# A nanobody against an ArnR1-like winged helix domain

An asparagine on one of the target's helices faced the nanobody's CDR1 and CDR2 loops, with an aspartate and an arginine nearby. The target was an ArnR1-like winged helix-turn-helix domain-containing protein from a Candidatus Bathyarchaeota archaeon. All structures and binding outcomes here were computed, and none was measured.

Target sequence: MGDAIGAILRLLEDGEWHDINEILAVTRLSREGLLKVLKFLESFGFIVISSENGCVMLREEVRELLLRIQRRAGCSTGC

Starting nanobody: QVQLQESGGGLVQAGGSLRLSCVASGRTSGLYAMVWFRQAPGKERKFVAAIEGERISYAESVKGRFTISRDNAKNTVHLQMNSLKPEDTAVYYCHSQDDYTDEHYWGKGTQVTVSS

Predicted starting complex, target first:
Amino acid sequence: MGDAIGAILRLLEDGEWHDINEILAVTRLSREGLLKVLKFLESFGFIVISSENGCVMLREEVRELLLRIQRRAGCSTGC
Amino acid sequence: QVQLQESGGGLVQAGGSLRLSCVASGRTSGLYAMVWFRQAPGKERKFVAAIEGERISYAESVKGRFTISRDNAKNTVHLQMNSLKPEDTAVYYCHSQDDYTDEHYWGKGTQVTVSS
């Protein structure tokens, strides 16, 4: 579960919309498992799910926060 | 068991076109979505396009140049690639997941090489 959330957030860090089937393929989760994780992330305000329920995107304020955390941990790049 | 097989790759000059196909065989009744990925030398595998029923999605880098479609039998998916660029050079893979068993299936890939 924790590994799946991290993988999804890393995938979404480009700030683009990502198709749910892309996320399924990258994470290798069951469809049911992915939907539970996505609902969790949405409920905590991490992601936006499109009205057609076909794609997701990291909320911009969360993306900015995550990128700021990466910059503070810059020594971990390539470590 | 399900097998996915890509075809249609090859060498093409920049600005040219190729049409890839992915054929699903075996117990395909649970395969609803089909996804194209590509992997360039030394890079990680990246999303290209997906088709799920009537819904279609594209990576930003290919919008307007690539078109995904599915034939009437729904066991074959195509990727029409136009206005090809050297950056499109990669092995192209198709993927699907069985909605009943949650099994993930990948094809062996087809090489696309775009020369400048």
């Amino acid at each position: 579960m924790g590994d799946a959330i991290g993988a999804i957030l890393r995938l979404l860090e480009d700030g683009e919309w990502h198709d749910i089937n892309e996320i399924l393929a990258v994470t290798r989760l069951s469809r049911e498992g992915l939907l539970k994780v996505l609902k969790f992330l949405e409920s905590f305000g991490f992601i936006v799910i499109s009205s057609e329920n076909g794609c997701v995107m990291l909320r911009e304020e969360v993306r900015e926060l995550l990128l700021r955390i990466q910059r503070r941990a810059g020594c971990s790049t390539g470590c | 068991q399900v097998q996915l097989q890509e075809s249609g790759g090859g060498l093409v000059q920049a600005g040219g076109s190729l049409r890839l196909s992915c054929v699903a065989s075996g117990r395909t009744s649970g395969l609803y979505a089909m996804v194209w990925f590509r992997q360039a030398p030394g890079k990680e595998r990246k999303f290209v396009a997906a088709i799920e029923g009537e819904r279609i999605s594209y990576a930003e880098s290919v919008k307007g140049r690539f078109t995904i479609s599915r034939d009437n039998a729904k066991n074959t998916v195509h990727l029409q690639m136009n206005s090809l660029k050297p950056e499109d050079t990669a092995v192209y893979y198709c993927h699907s997941q069985d909605d009943y068993t949650d099994e993930h299936y990948w094809g062996k890939g087809t090489q696309v090489t775009v020369s400048s």

Numbering runs sequentially along each chain and follows no antibody scheme. The asparagine was target N21, and its charged neighbors were D19 and R31. Beside them, nanobody framework residues F37, F47 and W106 covered a surface formed by target D19, E22, A25 and V26. Every change below was made in the nanobody, on the best design so far.

## V35I+E52W

V35 in CDR1 rested against target N21, while E52 in CDR2 hydrogen-bonded to N21 and formed a salt bridge with target R31. Taken as a whole, V35I+E52W was predicted to bind far less tightly than the starting design. No reliable pose emerged. Enlarging both residues may have crowded N21.

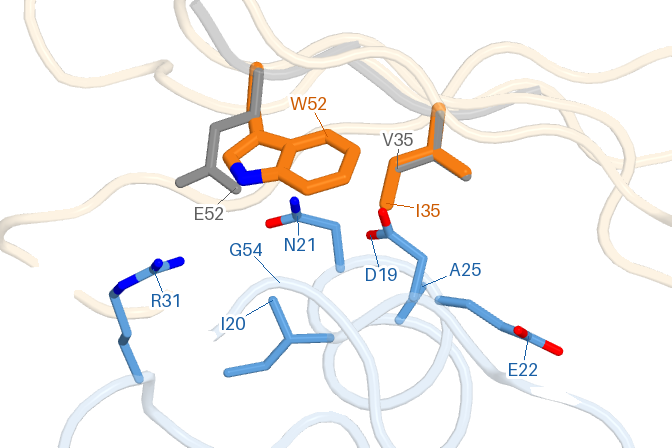
V35I+E52W laid onto the earlier pose near target N21 and R31, with old side chains gray, new ones orange and target residues blue. Throughout, dashed lines are the polar contacts of just the one model drawn; the text counts only contacts that most of the models share.

## R55Y+H104F

R55 in CDR2 paired with target D19 and touched G54. H104 in CDR3 lay against target L24 and R28 and hydrogen-bonded to the L29 backbone. What was modeled here was R55Y+H104F, and it appeared to impair binding severely. The complex was too uncertain to interpret, though phenylalanine cannot make histidine's side-chain hydrogen bonds.

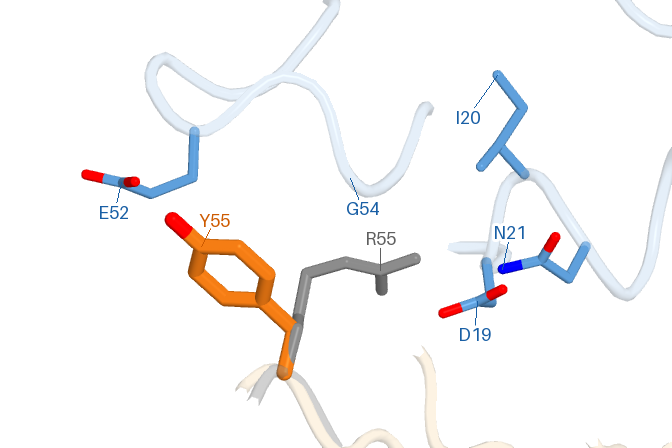
R55Y laid onto the earlier pose near target D19 and G54.

## A33D+R55Y

A33 in CDR1 touched target N21, and R55 formed its salt bridge with target D19. The short version for A33D+R55Y: likely far worse binding, as computed. With no dependable pose, neither change could be singled out.

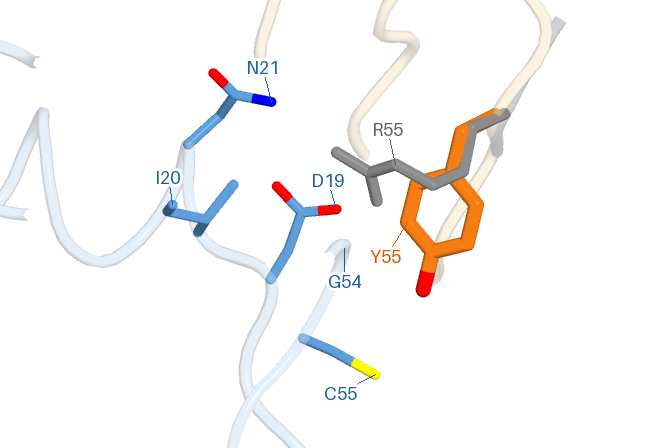
R55Y laid onto the earlier pose beside target D19, N21 and G54.

## R55Q+D102G

R55 contacted target D19 and G54, while D102 in CDR3 lay against target S30 and hydrogen-bonded to the R31 backbone. The R55Q+D102G variant was predicted to bind far less tightly than the starting design. Its placement was uncertain, perhaps because contacts were stripped from both loops at once.

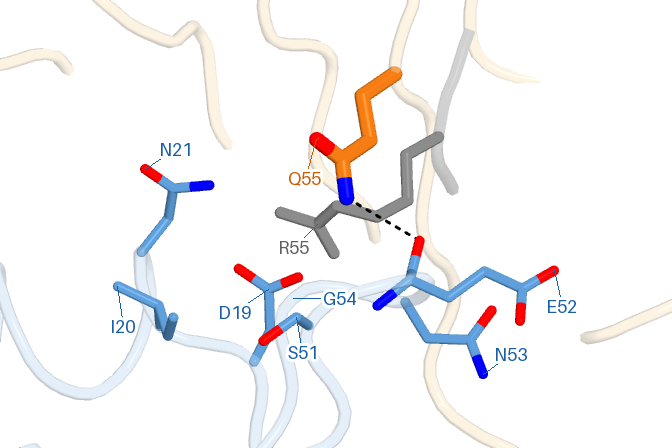
R55Q near target D19, N53 and G54.

## S57H+H104Q

S57 in CDR2 hydrogen-bonded to target D19, and H104 contacted target L24, R28 and L29. In the model, S57H+H104Q appeared to leave binding about the same, and it was not kept. H57 preserved the D19 bond and reached target H18. Q104 bonded to the target's L24 backbone in place of histidine's contacts, and nanobody V35 lost touch with N21. Gains and losses may have canceled.

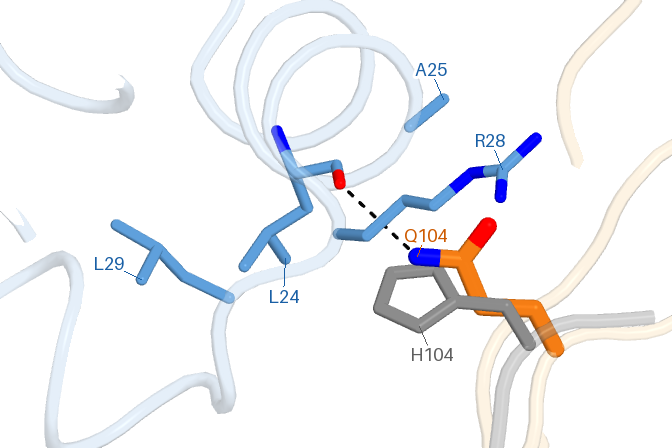
H104Q beside target L24, R28 and L29.

## R55Y+H104W

R55 paired with target D19, and H104 sat against target L24 and R28. The short version for R55Y+H104W: far worse predicted binding. No trustworthy pose was found. Either large ring might have fitted poorly, and R55Y was by now a recurring suspect.

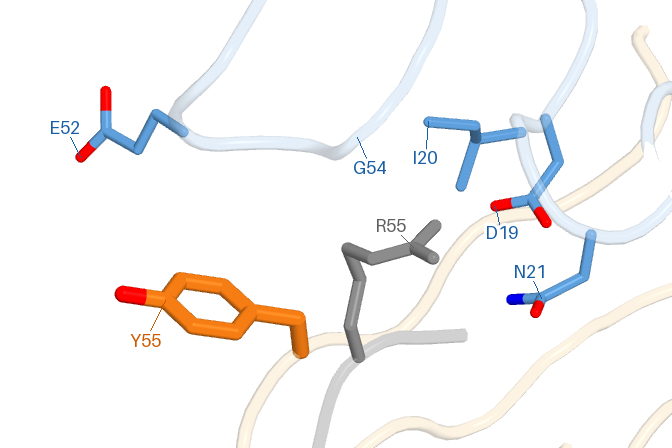
R55Y near target D19, E52 and G54.

## A33S

The methyl group of A33 touched target N21. Taken alone, A33S was predicted to bind about as tightly as the starting design, which stayed in place. Serine kept the contact and added a hydrogen bond to N21. Such a bond often gains little, because both partners must first give up bonds to water.

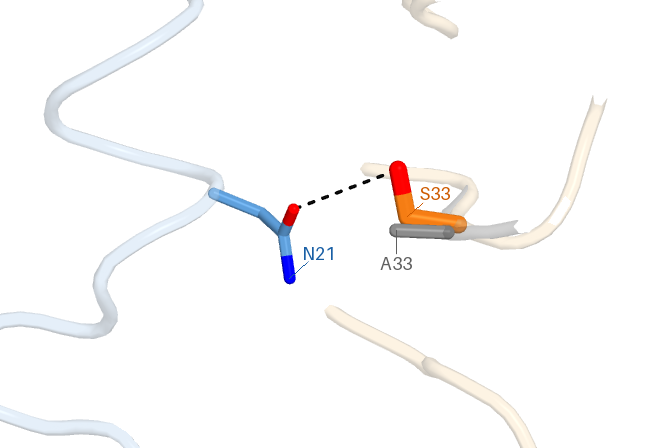
A33S beside target N21.

## E52N+H104W

Nanobody E52 engaged target N21 and R31, and H104 bonded to the target's L29 backbone. When modeled, E52N+H104W appeared to impair binding severely. No clear pose explained why, although H104W had now accompanied a large loss with different partners.

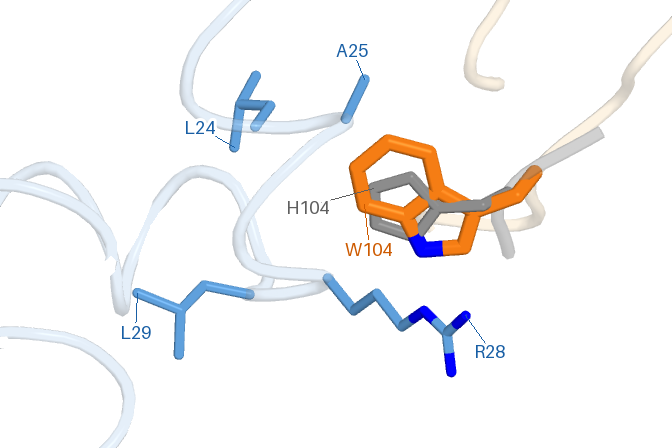
H104W near target L24, R28 and L29.

## A33S+D102G

A33 touched target N21, and D102 contacted target S30 and the R31 backbone. The short version for A33S+D102G: likely worse binding, by prediction. S33 again bonded to N21, but G102 only grazed S30. Nanobody Q97 took over the S30 and R31 contacts, and nanobody E60 no longer sat near the like-charged target E16. Since A33S alone was neutral, D102G was the probable cause, perhaps through lost packing and a floppier loop.

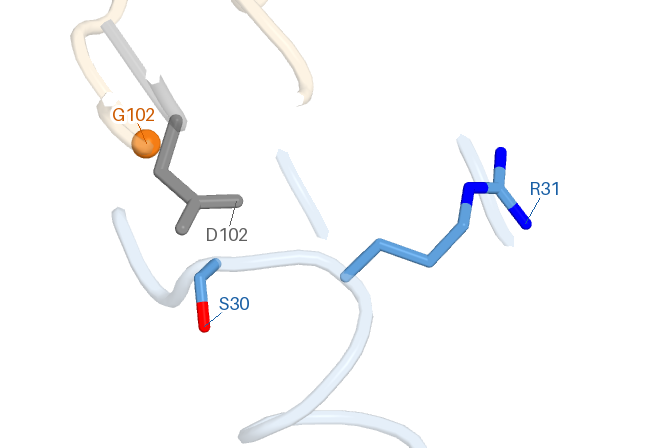
D102G beside target S30 and R31.

## A50V+D102F

A50 in CDR2 just brushed target D19, while D102 lay against target S30. The A50V+D102F variant was expected to bind far less tightly than the starting design. The model settled on no convincing pose. Both changes put greasy bulk beside polar target groups, which may have been costly.

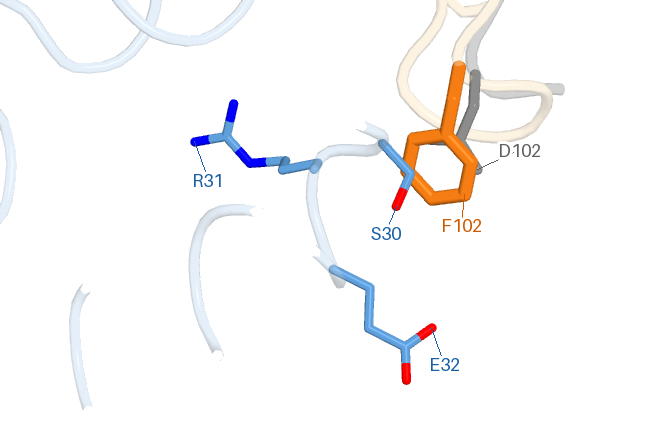
D102F laid onto the earlier pose near target S30, R31 and E32.

## R55Y+D99L

R55 paired with target D19, and D99 in CDR3 made only glancing contact with target R31. What was modeled this time was R55Y+D99L, and it appeared to impair binding greatly. The pose was again unreliable. Every design carrying R55Y had fared this way, suggesting a poor fit for tyrosine, though it was never tried alone.

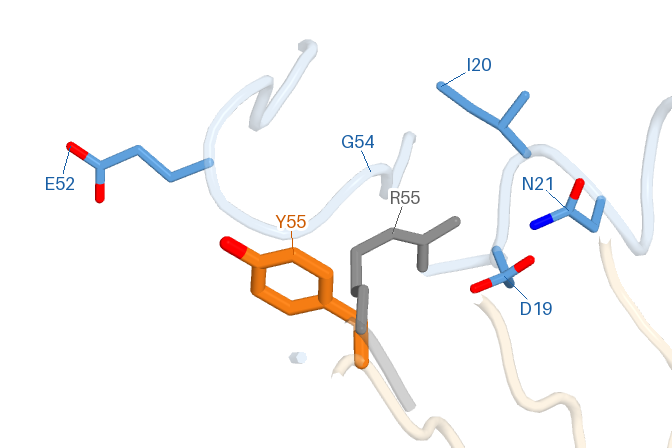
R55Y near target D19, N21 and G54.

## E52L

Nanobody E52 hydrogen-bonded to target N21 and paired with R31. The short version for E52L: worse predicted binding. Leucine could make neither interaction and scarcely reached N21. Nanobody Y32 gained packing and a hydrogen bond with R31, but that apparently did not make up for losing a polar partner for N21.

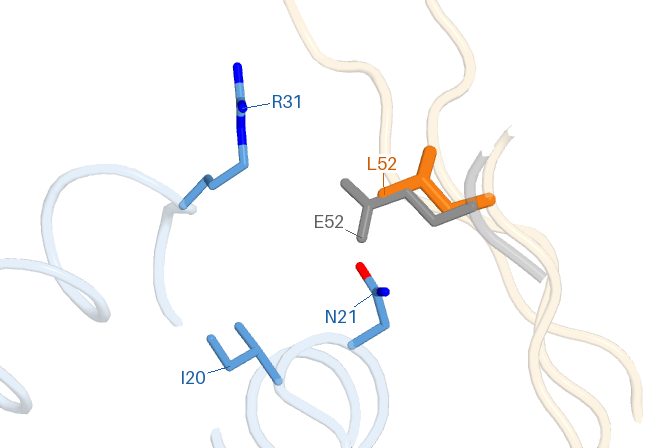
E52L near target N21 and R31.

## S57N

S57 touched and hydrogen-bonded to target D19. Taken alone, S57N was predicted to bind more tightly than the starting design, and it became the best design so far. N57 kept both D19 interactions and added a hydrogen bond to the target's N53 backbone, plausibly because its longer amide could bridge the two loops. Nanobody R55 lost its salt bridge with D19, so that pairing seemed dispensable.

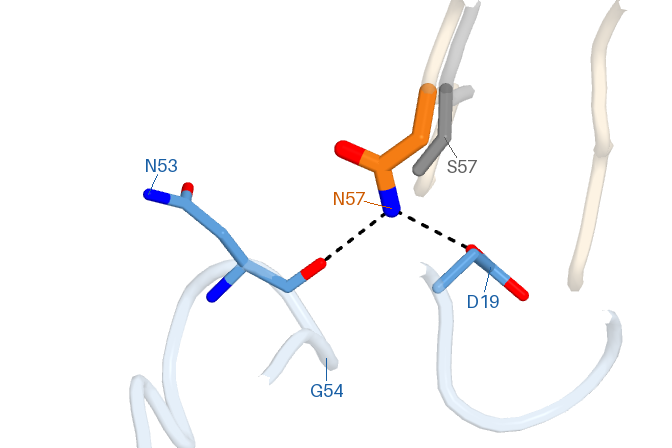
S57N beside target D19, N53 and G54.

## N57T

N57 linked target D19 to the N53 backbone. In the model, N57T appeared to impair binding, so asparagine stayed. Threonine held D19 but lost N53, whose backbone bonded to nanobody R55 instead. This supported the idea that reaching both loops from position 57 mattered.

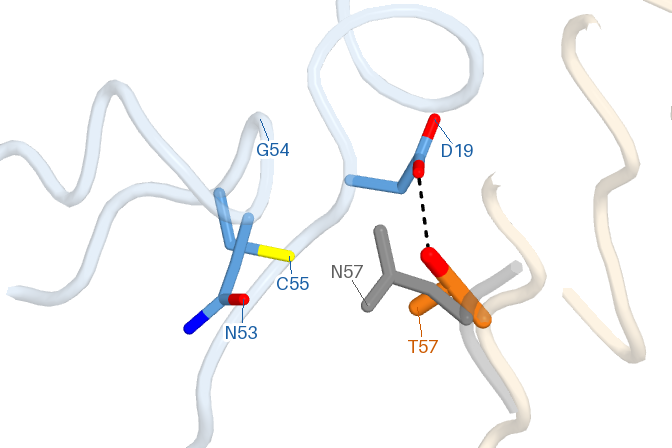
N57T beside target D19, N53 and G54.

## Y32N+E52H

Y32 in CDR1 had no lasting target contact, while nanobody E52 engaged target N21 and R31. The short version for Y32N+E52H: likely better binding, as computed, and both changes were carried forward. H52 kept the N21 hydrogen bond without the salt bridge, and N32 made no stable contact. The contacts did not explain the gain, and neither change could claim it alone.

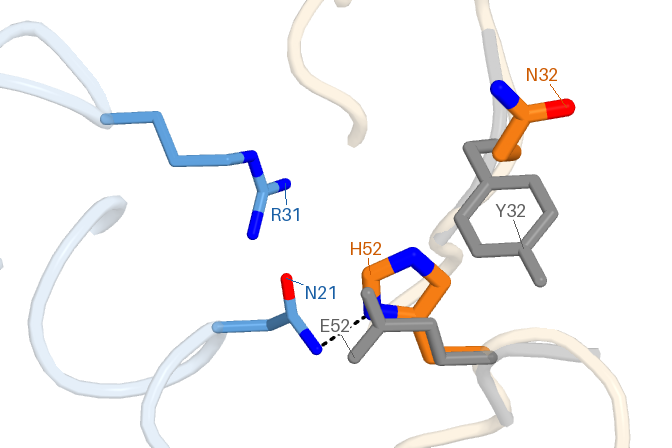
Y32N+E52H near target N21 and R31.

## A33D+Q97N

A33 touched target N21. Q97 in CDR3 by now lay against target L24 and bonded to the L29 backbone. The A33D+Q97N variant was predicted to bind more tightly than the best design so far, and replaced it.

D33 still touched N21 and formed a salt bridge with target R31, while N97 kept only the L24 contact. Nanobody D99 moved against R31, H104 gained a bond to the target's R28 backbone, and D102 lost its bond to the R31 backbone. Giving R31 an acidic partner again may have helped, though the changes were not separated. A33D's earlier poor showing could have reflected R55Y, or repulsion from the glutamate then at nanobody position 52.

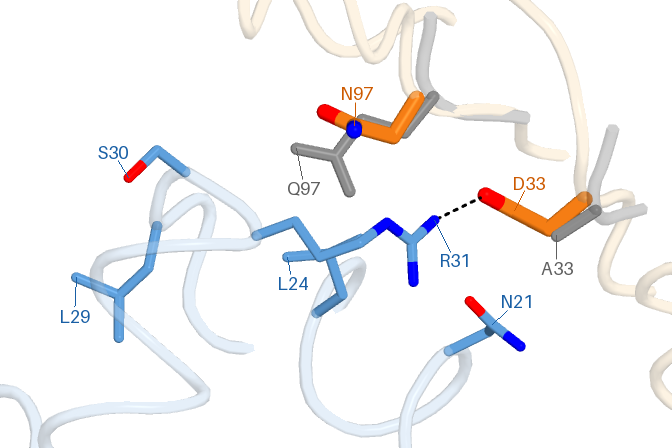
A33D+Q97N near target N21, L24, L29 and R31.

## V35T+R55E

V35 touched target N21, and R55 now lay along target N53 and G54. When modeled, V35T+R55E appeared to impair binding, and it was dropped. T35 only skimmed N21, and E55 sat loosely by target S51, E52 and G54. Nanobody H52 gained contact with R31 but lost its N21 bond, and A50 left D19. A looser hold on N21, or a new negative charge near the target's acids, could have been responsible.

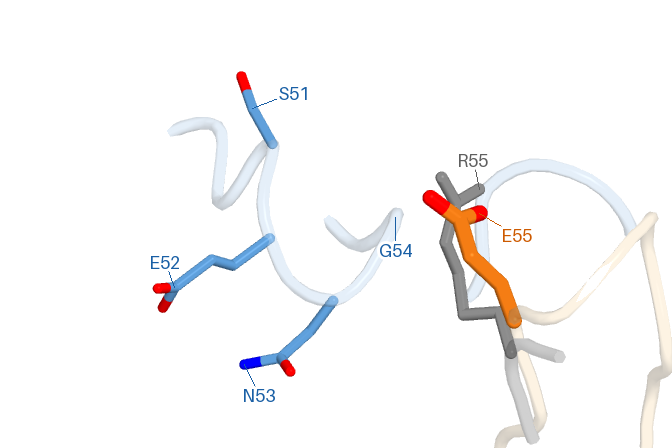
R55E beside target S51, E52, N53 and G54.

## R55K

R55 rested against target N53 and G54. The short version for R55K: likely no change in predicted binding, so arginine stayed. Lysine kept the N53 contact and bonded to the target's S51 backbone, suggesting that either long, positive side chain suited this loop.

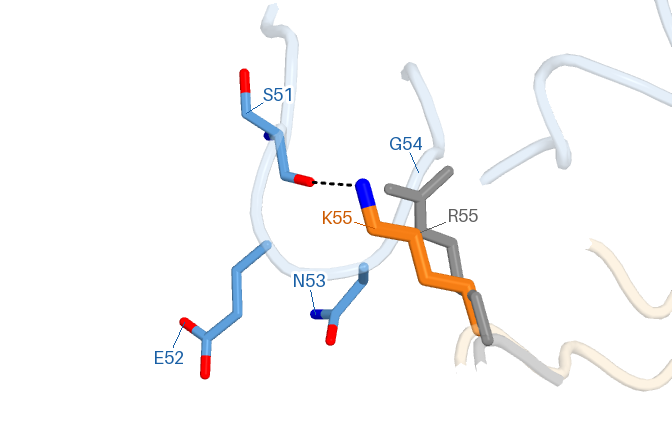
R55K beside target S51, N53 and G54.

## What this target wants from a binder

The best design overall carried Y32N+A33D+E52H+S57N+Q97N. It had a confidently modeled interface and was predicted to bind far better than the start.

Final nanobody: QVQLQESGGGLVQAGGSLRLSCVASGRTSGLNDMVWFRQAPGKERKFVAAIHGERINYAESVKGRFTISRDNAKNTVHLQMNSLKPEDTAVYYCHSNDDYTDEHYWGKGTQVTVSS

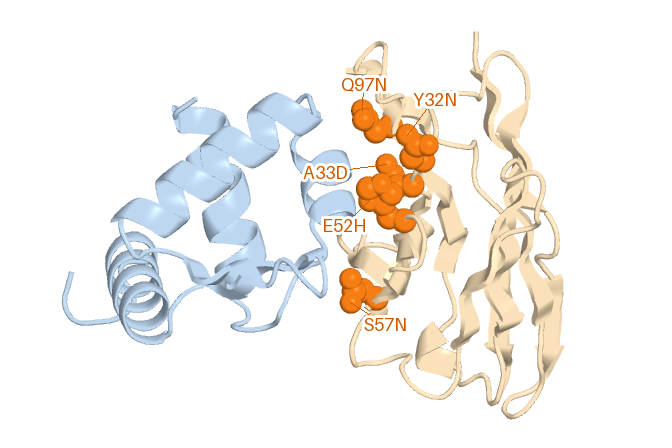
The final complex, with the target pale blue, the nanobody pale orange and side chains that differ from the start as orange spheres.

The predictions favored compact polar groups around target D19, N21 and R31. The clearest case was asparagine at nanobody position 57, bridging target D19 and the N53 backbone. With support only from paired changes, they also favored histidine at 52, bonded to N21, and aspartate at 33, which joined nanobody D99 in pairing with R31. Position 55 suited arginine or lysine.

In the nanobody's CDR3, the favored design placed N97 on target L24, D102 on S30, and H104 along L24, R28 and L29. Nanobody V35 stayed on target N21, while F37, F47, H95 and W106 covered the neighboring surface around E22 and A25. Those last four were never varied, so their importance was untested.

The predictions argued against leucine at nanobody position 52, threonine at 57 and probably glycine at 102. Every design that introduced phenylalanine, tyrosine or tryptophan at 52, 55, 102 or 104 fared far worse, although each carried a second change. Overall, the models favored well-placed hydrogen bonds and complementary charge over added hydrophobic bulk.